Designing an antibody Fv against a Ycf34 family protein

The target was a Ycf34 family protein: MCICVNCAYVDRCQTYHTVETVHQQPHLSEEPDFEPVHPLINVNLYDHGQGMEWDVVGCESFTEETGRWARLRPGELIPT

The starting Fv, with VH and VL each numbered sequentially: VH: EVQLQQSGPELVKPGASVKVSCKASGYTSKYYLMYWVKQNHGESLEWIAYIVAYFDEAFYNQKFQGKATVTLDKSSSTAFMHLNSLTSEDSAVYYCARFEHLVYFWGQGTLVTVSA VL: QAVVTQESALTTSPGETVTLTCRSSTGAVTDGHHPNWVQEKPDHLFSGLIGVTSVRNPGVPARFSGSLTGDKAVLTITGAQTEDEAIYFCALNYRNVLVFGGGTKLTVL

Structure prediction before any mutation:
């Protein structure tokens, strides 16, 4: 689970925008203007390295706003 | 809209190397994936590798580890694929395919022919 | 390794609606597979048609649409035209592993 979904910057963050791209998800915005400091990204490998899943597990710029993604997209399921 | 122009066809001998380029033009961003795809025997398609452009980080199909190396020159908007130690099994058409804004944009393909 | 299956060939006539399908050996095709469609014309000329399930590439005619129906991804050509004669590939995404079907040769007579 990406911590960015509970971050105040989720709709402006260039790192989360890239996570959306890797997971082929619609973007919260098309022009992210915030570059975070030291995001920590886990790339989980599946099927002997044939499949991958990207997860931001830490970030020095993380600013907690619990439920921010869900408030921006009410009624939608949080992408994995 | 994004357009991808690949380098021209290559005719090379076994054991040689080739470097295929893929230059993007038109409106682009830094938030894209660049895939490389091999077309075998005129129909079957197989992914080789992809680059996450924002991080400049490449990921490879196990079948092509050690065979292919993919890179990105962000300043020229050009992706490259280097194939080494070529054999007749590497003769194919190679494509770059750029994923951006929920769709794929394809290059015109590069024919690589390995002939003794 | 997942296998993606398409019809090998279909024949239609100008003005007809034709449906091409894309199945996964792993089970039902979902939005999470991000099905996409590519048209191949001679000689090996590839054009993206449909990205993530239903998103049309810029400039692609509205007669091309993508959807999920039942357990499969579907490309529908509503009112096929003679220039639509081509090979159509679907691809499914398995956590960034892109797996292509064998392609469907569409003939428009």
């Amino acid at each position: 689970m990406c911590i960015c979904v509970n971050c105040a910057y989720v709709d402006r963050c260039q790192t989360y925008h890239t996570v959306e791209t890797v997971h082929q998800q619609p973007h919260l915005s098309e022009e992210p203007d915030f570059e975070p400091v030291h995001p920590l990204i886990n790339v989980n490998l599946y099927d002997h390295g044939q499949g991958m899943e990207w997860d931001v597990v830490g970030c020095e710029s993380f600013t907690e706003e619990t439920g921010r993604w869900a408030r921006l997209r009410p009624g939608e399921l949080i992408p994995t | 809209e994004v357009q991808l122009q690949q380098s021209g066809p290559e005719l090379v001998k076994p054991g040689a190397s080739v470097k295929v380029s893929c230059k993007a033009s038109g409106y682009t961003s830094k938030y894209y994936l660049m895939y490389w795809v091999k077309q075998n025997h005129g129909e079957s398609l197989e992914w080789i590798a992809y680059i996450v452009a924002y991080f400049d980080e490449a990921f490879y199909n196990q079948k092509f580890q050690g065979k292919a190396t993919v890179t990105l020159d962000k300043s020229s908007s050009t992706a490259f694929m280097h194939l080494n130690s070529l054999t007749s099994e590497d003769s194919a058409v190679y494509y770059c395919a750029r994923f951006e804004h929920l769709v794929y944009f394809w290059g015109q393909g590069t024919l690589v022919t390995v002939s003794a | 390794q997942a296998v993606v299956t398409q019809e090998s060939a279909l024949t239609t006539s100008p003005g007809e609606t034709v449906t091409l399908t894309c199945r996964s050996s792993t089970g039902a095709v979902t939005d999470g597979h991000h099905p996409n469609w590519v048209q191949e014309k001679p000689d090996h000329l590839f054009s993206g048609l449909i990205g993530v399930t239903s998103v049309r590439n810029p400039g692609v005619p509205a007669r091309f649409s993508g959807s999920l129906t039942g357990d499969k991804a579907v490309l529908t050509i509503t009112g096929a035209q003679t220039e639509d004669e081509a090979i159509y590939f679907c691809a499914l995404n398995y956590r960034n592993v892109l797996v292509f079907g064998g392609g469907t040769k569409l003939t428009v007579l």

The structures and outcomes described here were all predicted by computer, and none was tested experimentally.

The first candidate carried VH Y104->W and VL G32->D. Compared with the starting design, its predicted binding was judged better. In CDR-H3, Y104 had hydrogen-bonded to target Q24, whereas the tryptophan only grazed that residue. Position 32 in CDR-L1 made no lasting target contact as either glycine or aspartate. These contacts did not explain the gain, but they suggested that the hydrogen bond was dispensable. Both mutations were kept, and this candidate became the parent.

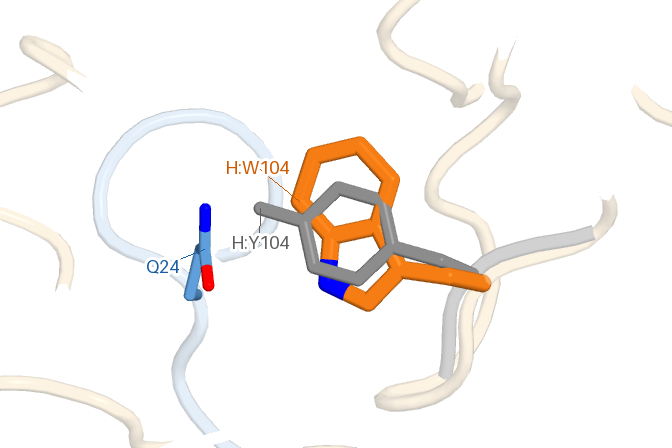
VH Y104->W beside target Q24, with the old side chain in gray, the new one in orange and target residues in blue. These views use one predicted model apiece and draw its polar contacts as dashes; only those that persist from model to model count as bonds in the text.

With VH Y50->H and VL R95->K, the Fv was predicted to be far less able to bind. In the parent, Y50 of CDR-H2 lay against target M52. R95 of CDR-L3 ran along target Y46, G51, M52 and E53, forming a backbone-to-backbone hydrogen bond with M52 and a salt bridge with E53. The candidate could not be placed reliably on the target. Lysine keeps the charge but lacks arginine's flat guanidinium group, and histidine is smaller and more polar than tyrosine, so either may have loosened the fit around M52. The parent was retained.

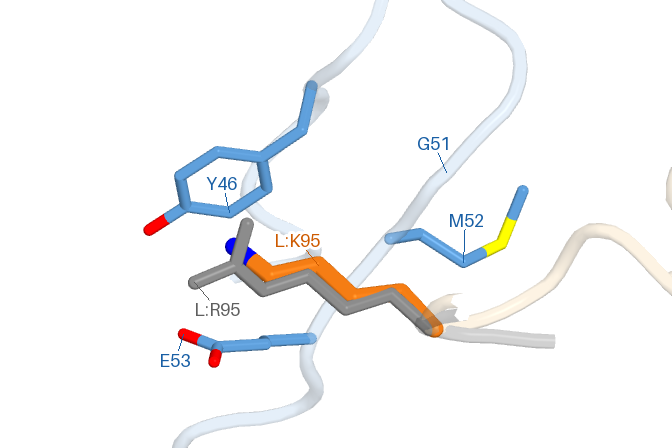
VL R95->K, laid onto the parent's pose, with target Y46, G51, M52 and E53.

For VH Y32->S, VH F99->R and VL V97->W together, the predicted strength of binding shrank sharply. Y32 of CDR-H1 had only brushed target T21, while F99 of CDR-H3 rested on target Q24 and V97 of CDR-L3 on target Q50. No dependable complex emerged. A charge in place of a ring, or a bulky indole in place of valine, could have disturbed the packing. All three were dropped.

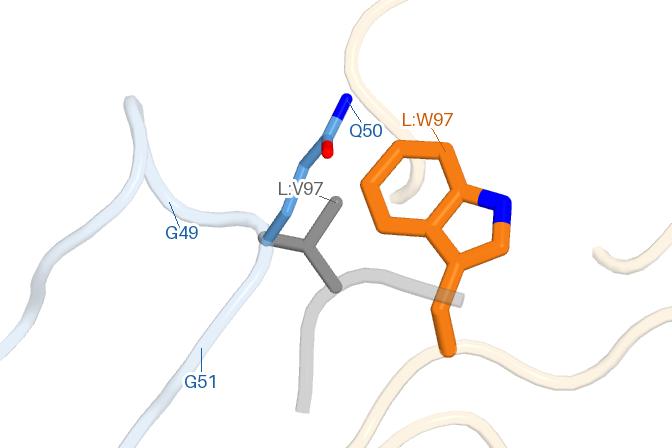
VL V97->W with target G49, Q50 and G51.

The combination of VH K30->R, VH Y54->F and VL V52->Y was compared with the parent, and its modelled binding was judged worse. K30 in CDR-H1 and Y54 in CDR-H2 had both hydrogen-bonded to target Q14. The arginine scarcely reached Q14, and the phenylalanine still lay against target Q14 and T18 but had no hydroxyl to bond with. In CDR-L2, the new tyrosine met target P26, where valine had only skimmed target Q24. Elsewhere, VH N61 gained a hydrogen bond to target Q50, while packing on target Q50, Q25 and M52 was reduced. Losing both bonds to Q14 plausibly contributed, and the parent stayed.

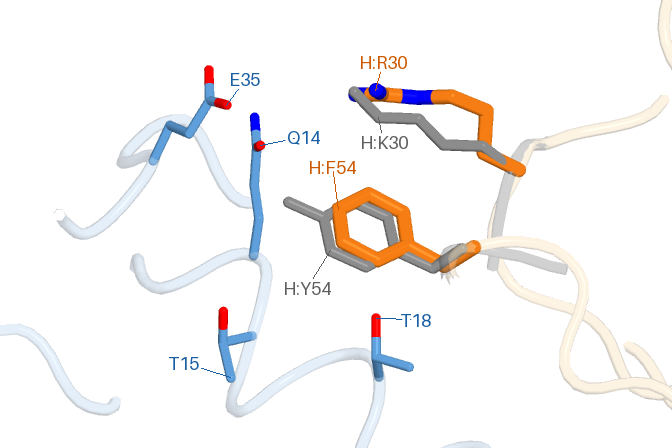
VH Y54->F and VH K30->R with target Q14, T15, T18 and E35.

VH F55->A with VL R95->L was expected to leave the Fv much less able to bind. F55 in CDR-H2 had spanned target T18, I41 and W54, a largely nonpolar patch well suited to a phenyl ring. Alanine reached only W54. The leucine kept the backbone bond to target M52 and the contacts with target Y46 and G51, but lost the packing on M52 and E53 along with the salt bridge. Both sites thus gave up contact, which probably accounted for the decline. Neither mutation was kept.

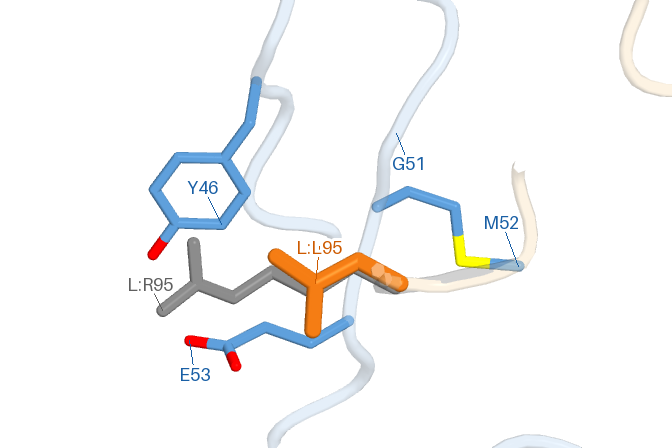
VL R95->L with target Y46, G51, M52 and E53.

When VH Y32->L, VH F55->D and VH F99->Y were combined, computed binding fell steeply. The original residues had touched target T21, the patch around target I41, and target Q24, respectively, and the candidate found no convincing position. Aspartate at 55 was a natural suspect, because burying a carboxylate against isoleucine and tryptophan is costly, but its effect was not isolated. The parent was unchanged.

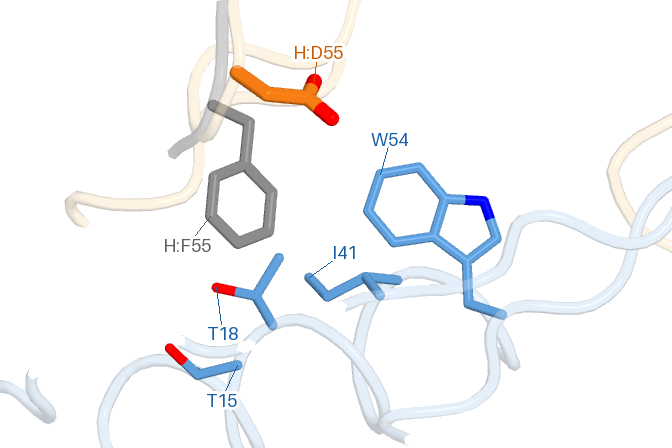
VH F55->D, laid onto the parent's pose, with target T15, T18, I41 and W54.

Another candidate brought together VH V52->T, VH F55->Y and VL R95->L. Its predicted binding was judged far worse than the parent's, and its placement was uncertain. VH V52 in CDR-H2 had nestled against target V22 and W54, next to the patch covered by F55. Both VH mutations brought a hydroxyl to this nonpolar surface, while the leucine could not pair with target E53. Any of these might have mattered, and the set was discarded.

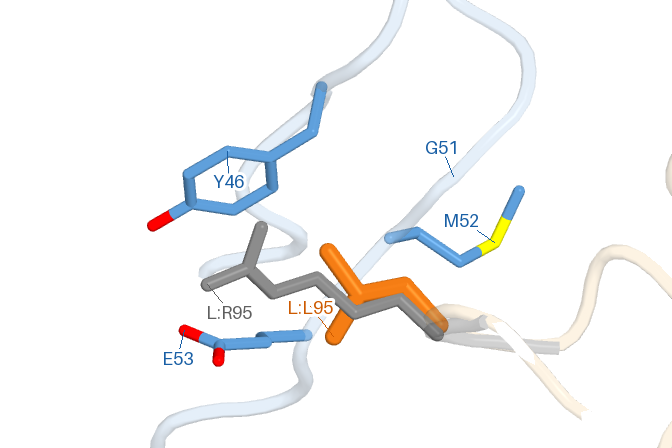
VL R95->L, laid onto the parent's pose, with target Y46, G51, M52 and E53.

The pair VH W104->Q and VL R95->Y was predicted to make the Fv far less able to bind. The glutamine lost tryptophan's light touch on target Q24, although VH L102 and VL V52 now packed there, and VH L33 slipped off target T21. The tyrosine preserved the backbone bond and lay against the same target residues as arginine, but formed no salt bridge. This suggested that covering the surface was not enough without the charge, though the loss of W104 may also have counted. The parent was kept.

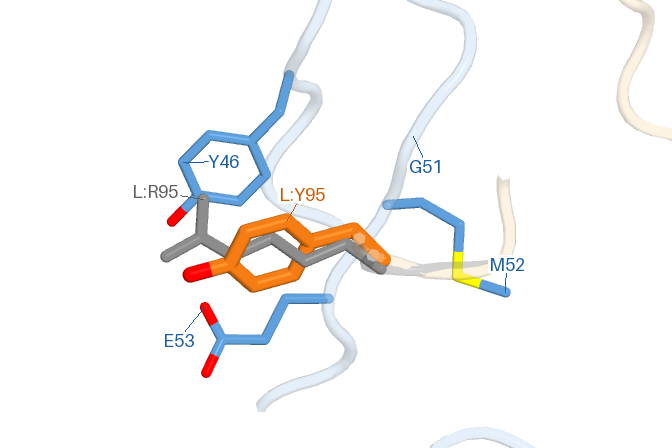
VL R95->Y with target Y46, G51, M52 and E53.

For VH Y32->Q with VH L33->F, both in CDR-H1, the expected strength of binding dropped greatly. The glutamine gave up the faint contact with target T21. L33 had fitted against T21 and V22 on the target's helix, whereas phenylalanine touched T21 and M52. VH K30 and Y54 lost their bonds to target Q14, with Y54 bonding to target T15 instead, and VH W47 and Y50 gained contacts with target Q50. The Fv appeared to have shifted, and the new contacts seemingly did not compensate. Neither mutation went forward.

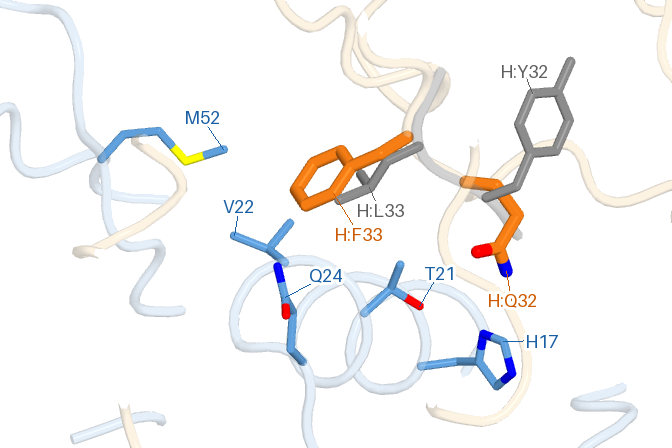
VH L33->F and VH Y32->Q with target H17, T21, V22, Q24 and M52.

The candidate with VH Y32->V, VH V52->T and VL R95->F was set against the parent, and its computed binding was judged much worse. Valine at 32 still grazed target T21. The threonine held target W54 but lost V22, and the phenylalanine kept the backbone bond to target M52 but lost the packing there and the salt bridge to E53. The same shift away from target Q14 toward T15 and Q50 appeared as in the preceding candidate. Both had replaced Y32, hinting that this tyrosine might support its loop despite making little target contact. The parent stood.

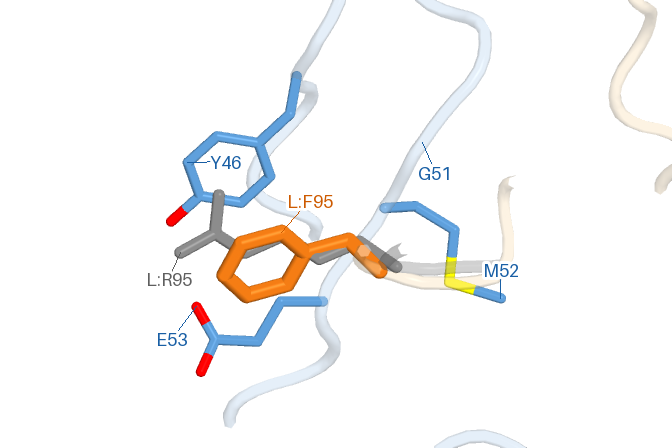
VL R95->F with target Y46, G51, M52 and E53.

Together, VH Y32->F, VH L33->R and VH Y54->D were expected to leave the Fv far less able to bind. No trustworthy complex was obtained. Y32 lost only a hydroxyl, but the other mutations put charges where leucine had packed on target T21 and V22 and tyrosine on target Q14 and T18. These uncharged helix residues offered no countercharge, which may explain the result. All three were set aside.

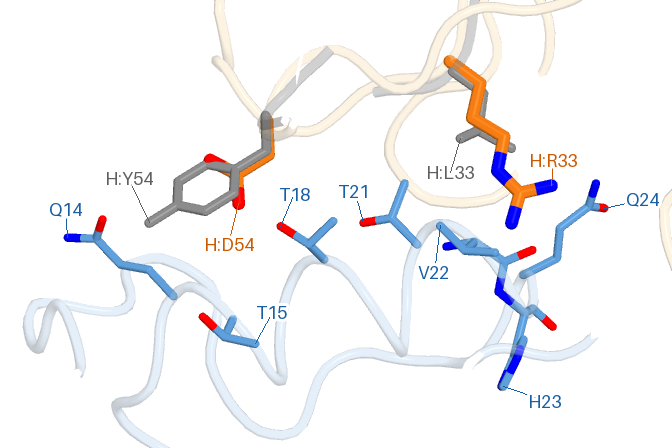
VH L33->R and VH Y54->D, laid onto the parent's pose, with target Q14, T15, T18, T21, V22, H23 and Q24.

With VH D56->E, VH F99->Y and VL Y94->H, the predicted strength of binding grew. Tyrosine at 99 kept the contact with target Q24 and extended to target T21, a polar pair that could suit a hydroxyl-bearing ring. Position 56 in CDR-H2 had no stable contact before or after, and the histidine in CDR-L3 gave up a glancing contact with target G51. VH K30 also lost its bond to target Q14. The wider reach of Y99 was the most visible gain, though credit could not be assigned to it alone. Its earlier appearance in a poorer candidate showed how companion mutations can obscure a residue's value. This candidate became the parent.

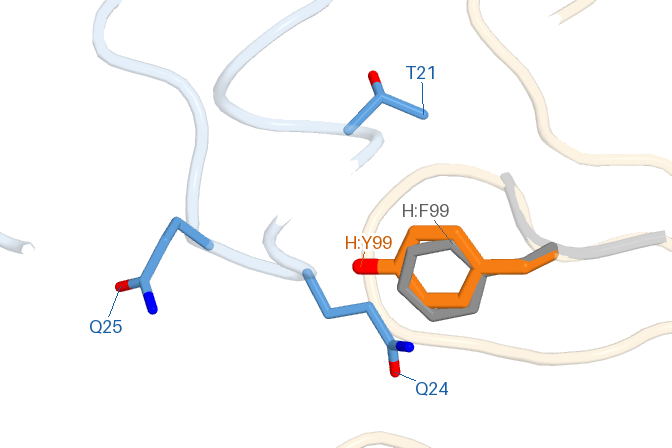
VH F99->Y with target T21, Q24 and Q25.

VH Y31->V, VH L33->F and VH V52->A were assessed together against this new parent, and modelled binding was judged far worse. Y31 in CDR-H1 had covered target Q14, H17 and P32, while L33 and V52 both met target V22. The candidate had no reliable placement. Shrinking two side chains and enlarging a third probably spoiled the fit along the helix, and none was adopted.

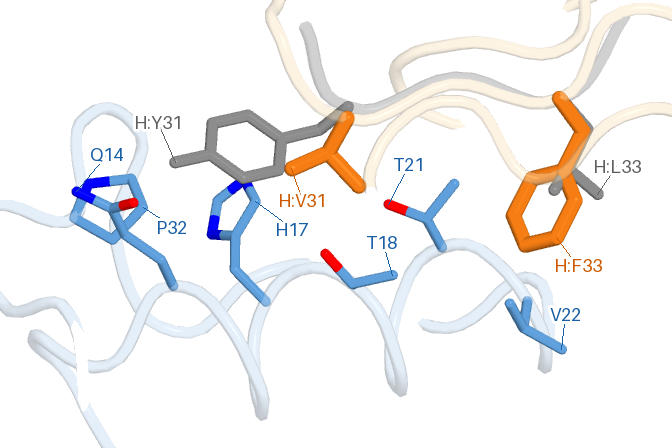
VH Y31->V and VH L33->F, laid onto the parent's pose, with target Q14, H17, T18, T21, V22 and P32.

The set VH K30->I, VH Y32->S and VL R95->H was predicted to leave the Fv much less able to bind. Isoleucine lost what little contact lysine still had with target Q14, and serine brushed target T21 as tyrosine had. Histidine, shorter than arginine and mostly neutral, retained target Y46, G51 and the backbone bond, but lost the packing on M52 and E53 and the salt bridge. That was the clearest loss, although removing Y32 might also have hurt. The parent remained.

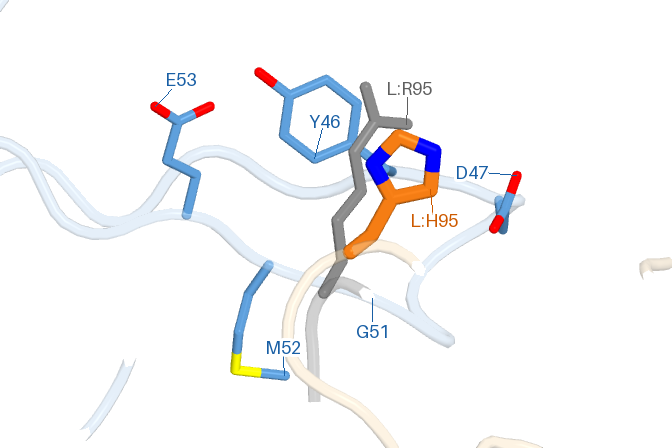
VL R95->H with target Y46, D47, G51, M52 and E53.

For VH L33->Y with VL N96->Y, computed binding weakened greatly. L33 had packed on target T21 and V22, and N96 in CDR-L3 had hydrogen-bonded to the backbone of V22. The complex could not be modelled with confidence. Two large rings may have crowded a spot that suited compact side chains, and neither was kept.

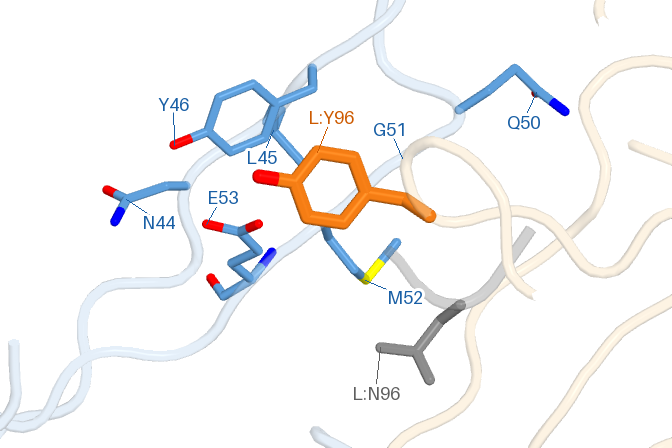
VL N96->Y, laid onto the parent's pose, with target N44, L45, Y46, Q50, G51, M52 and E53.

The best design overall therefore carried VH D56->E, F99->Y and Y104->W with VL G32->D and Y94->H. It had a confidently modelled interface and was predicted to bind far better than the starting Fv.

Its sequence was: VH: EVQLQQSGPELVKPGASVKVSCKASGYTSKYYLMYWVKQNHGESLEWIAYIVAYFEEAFYNQKFQGKATVTLDKSSSTAFMHLNSLTSEDSAVYYCARYEHLVWFWGQGTLVTVSA VL: QAVVTQESALTTSPGETVTLTCRSSTGAVTDDHHPNWVQEKPDHLFSGLIGVTSVRNPGVPARFSGSLTGDKAVLTITGAQTEDEAIYFCALNHRNVLVFGGGTKLTVL

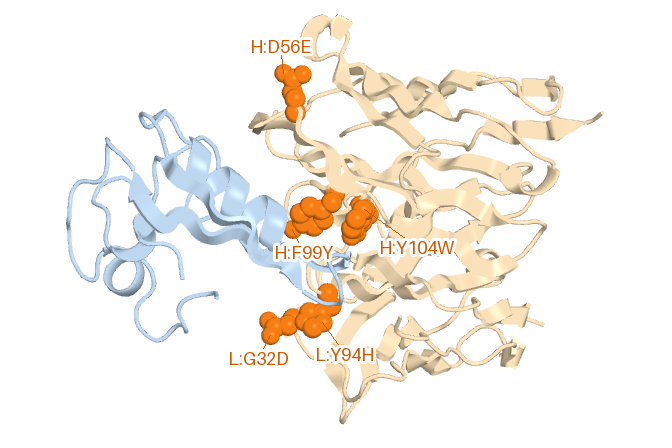
The final complex, with the target in pale blue, the binder in pale orange and side chains that differ from the start as orange spheres.

Since mutations always came in groups, preferences at single positions remained inferences. Along the target's helix, the predictions favored aromatic VH Y31 and Y54 at target Q14, with Y54 supplying a hydrogen bond, and compact aliphatic VH L33 and V52 around target V22. They favored VH F55 on the nonpolar patch of target T18, I41 and W54, and accommodated VH Y99 across target T21 and Q24. VH Y50 and F59 provided aromatic cover for target M52, while VL H34 and N96 bonded to the backbone of target H23 and V22. At VL 95 they favored arginine, which combined packing along the target's strand with a salt bridge to E53.

The predictions argued against larger or charged residues at VH 33, smaller or more polar ones at VH 52 and 55, and any of the tried replacements for VL R95 or VH Y32. The gains came from sets of mutations that left these residues intact and, apart from adding a hydroxyl at VH 99, altered only the margins of the interface.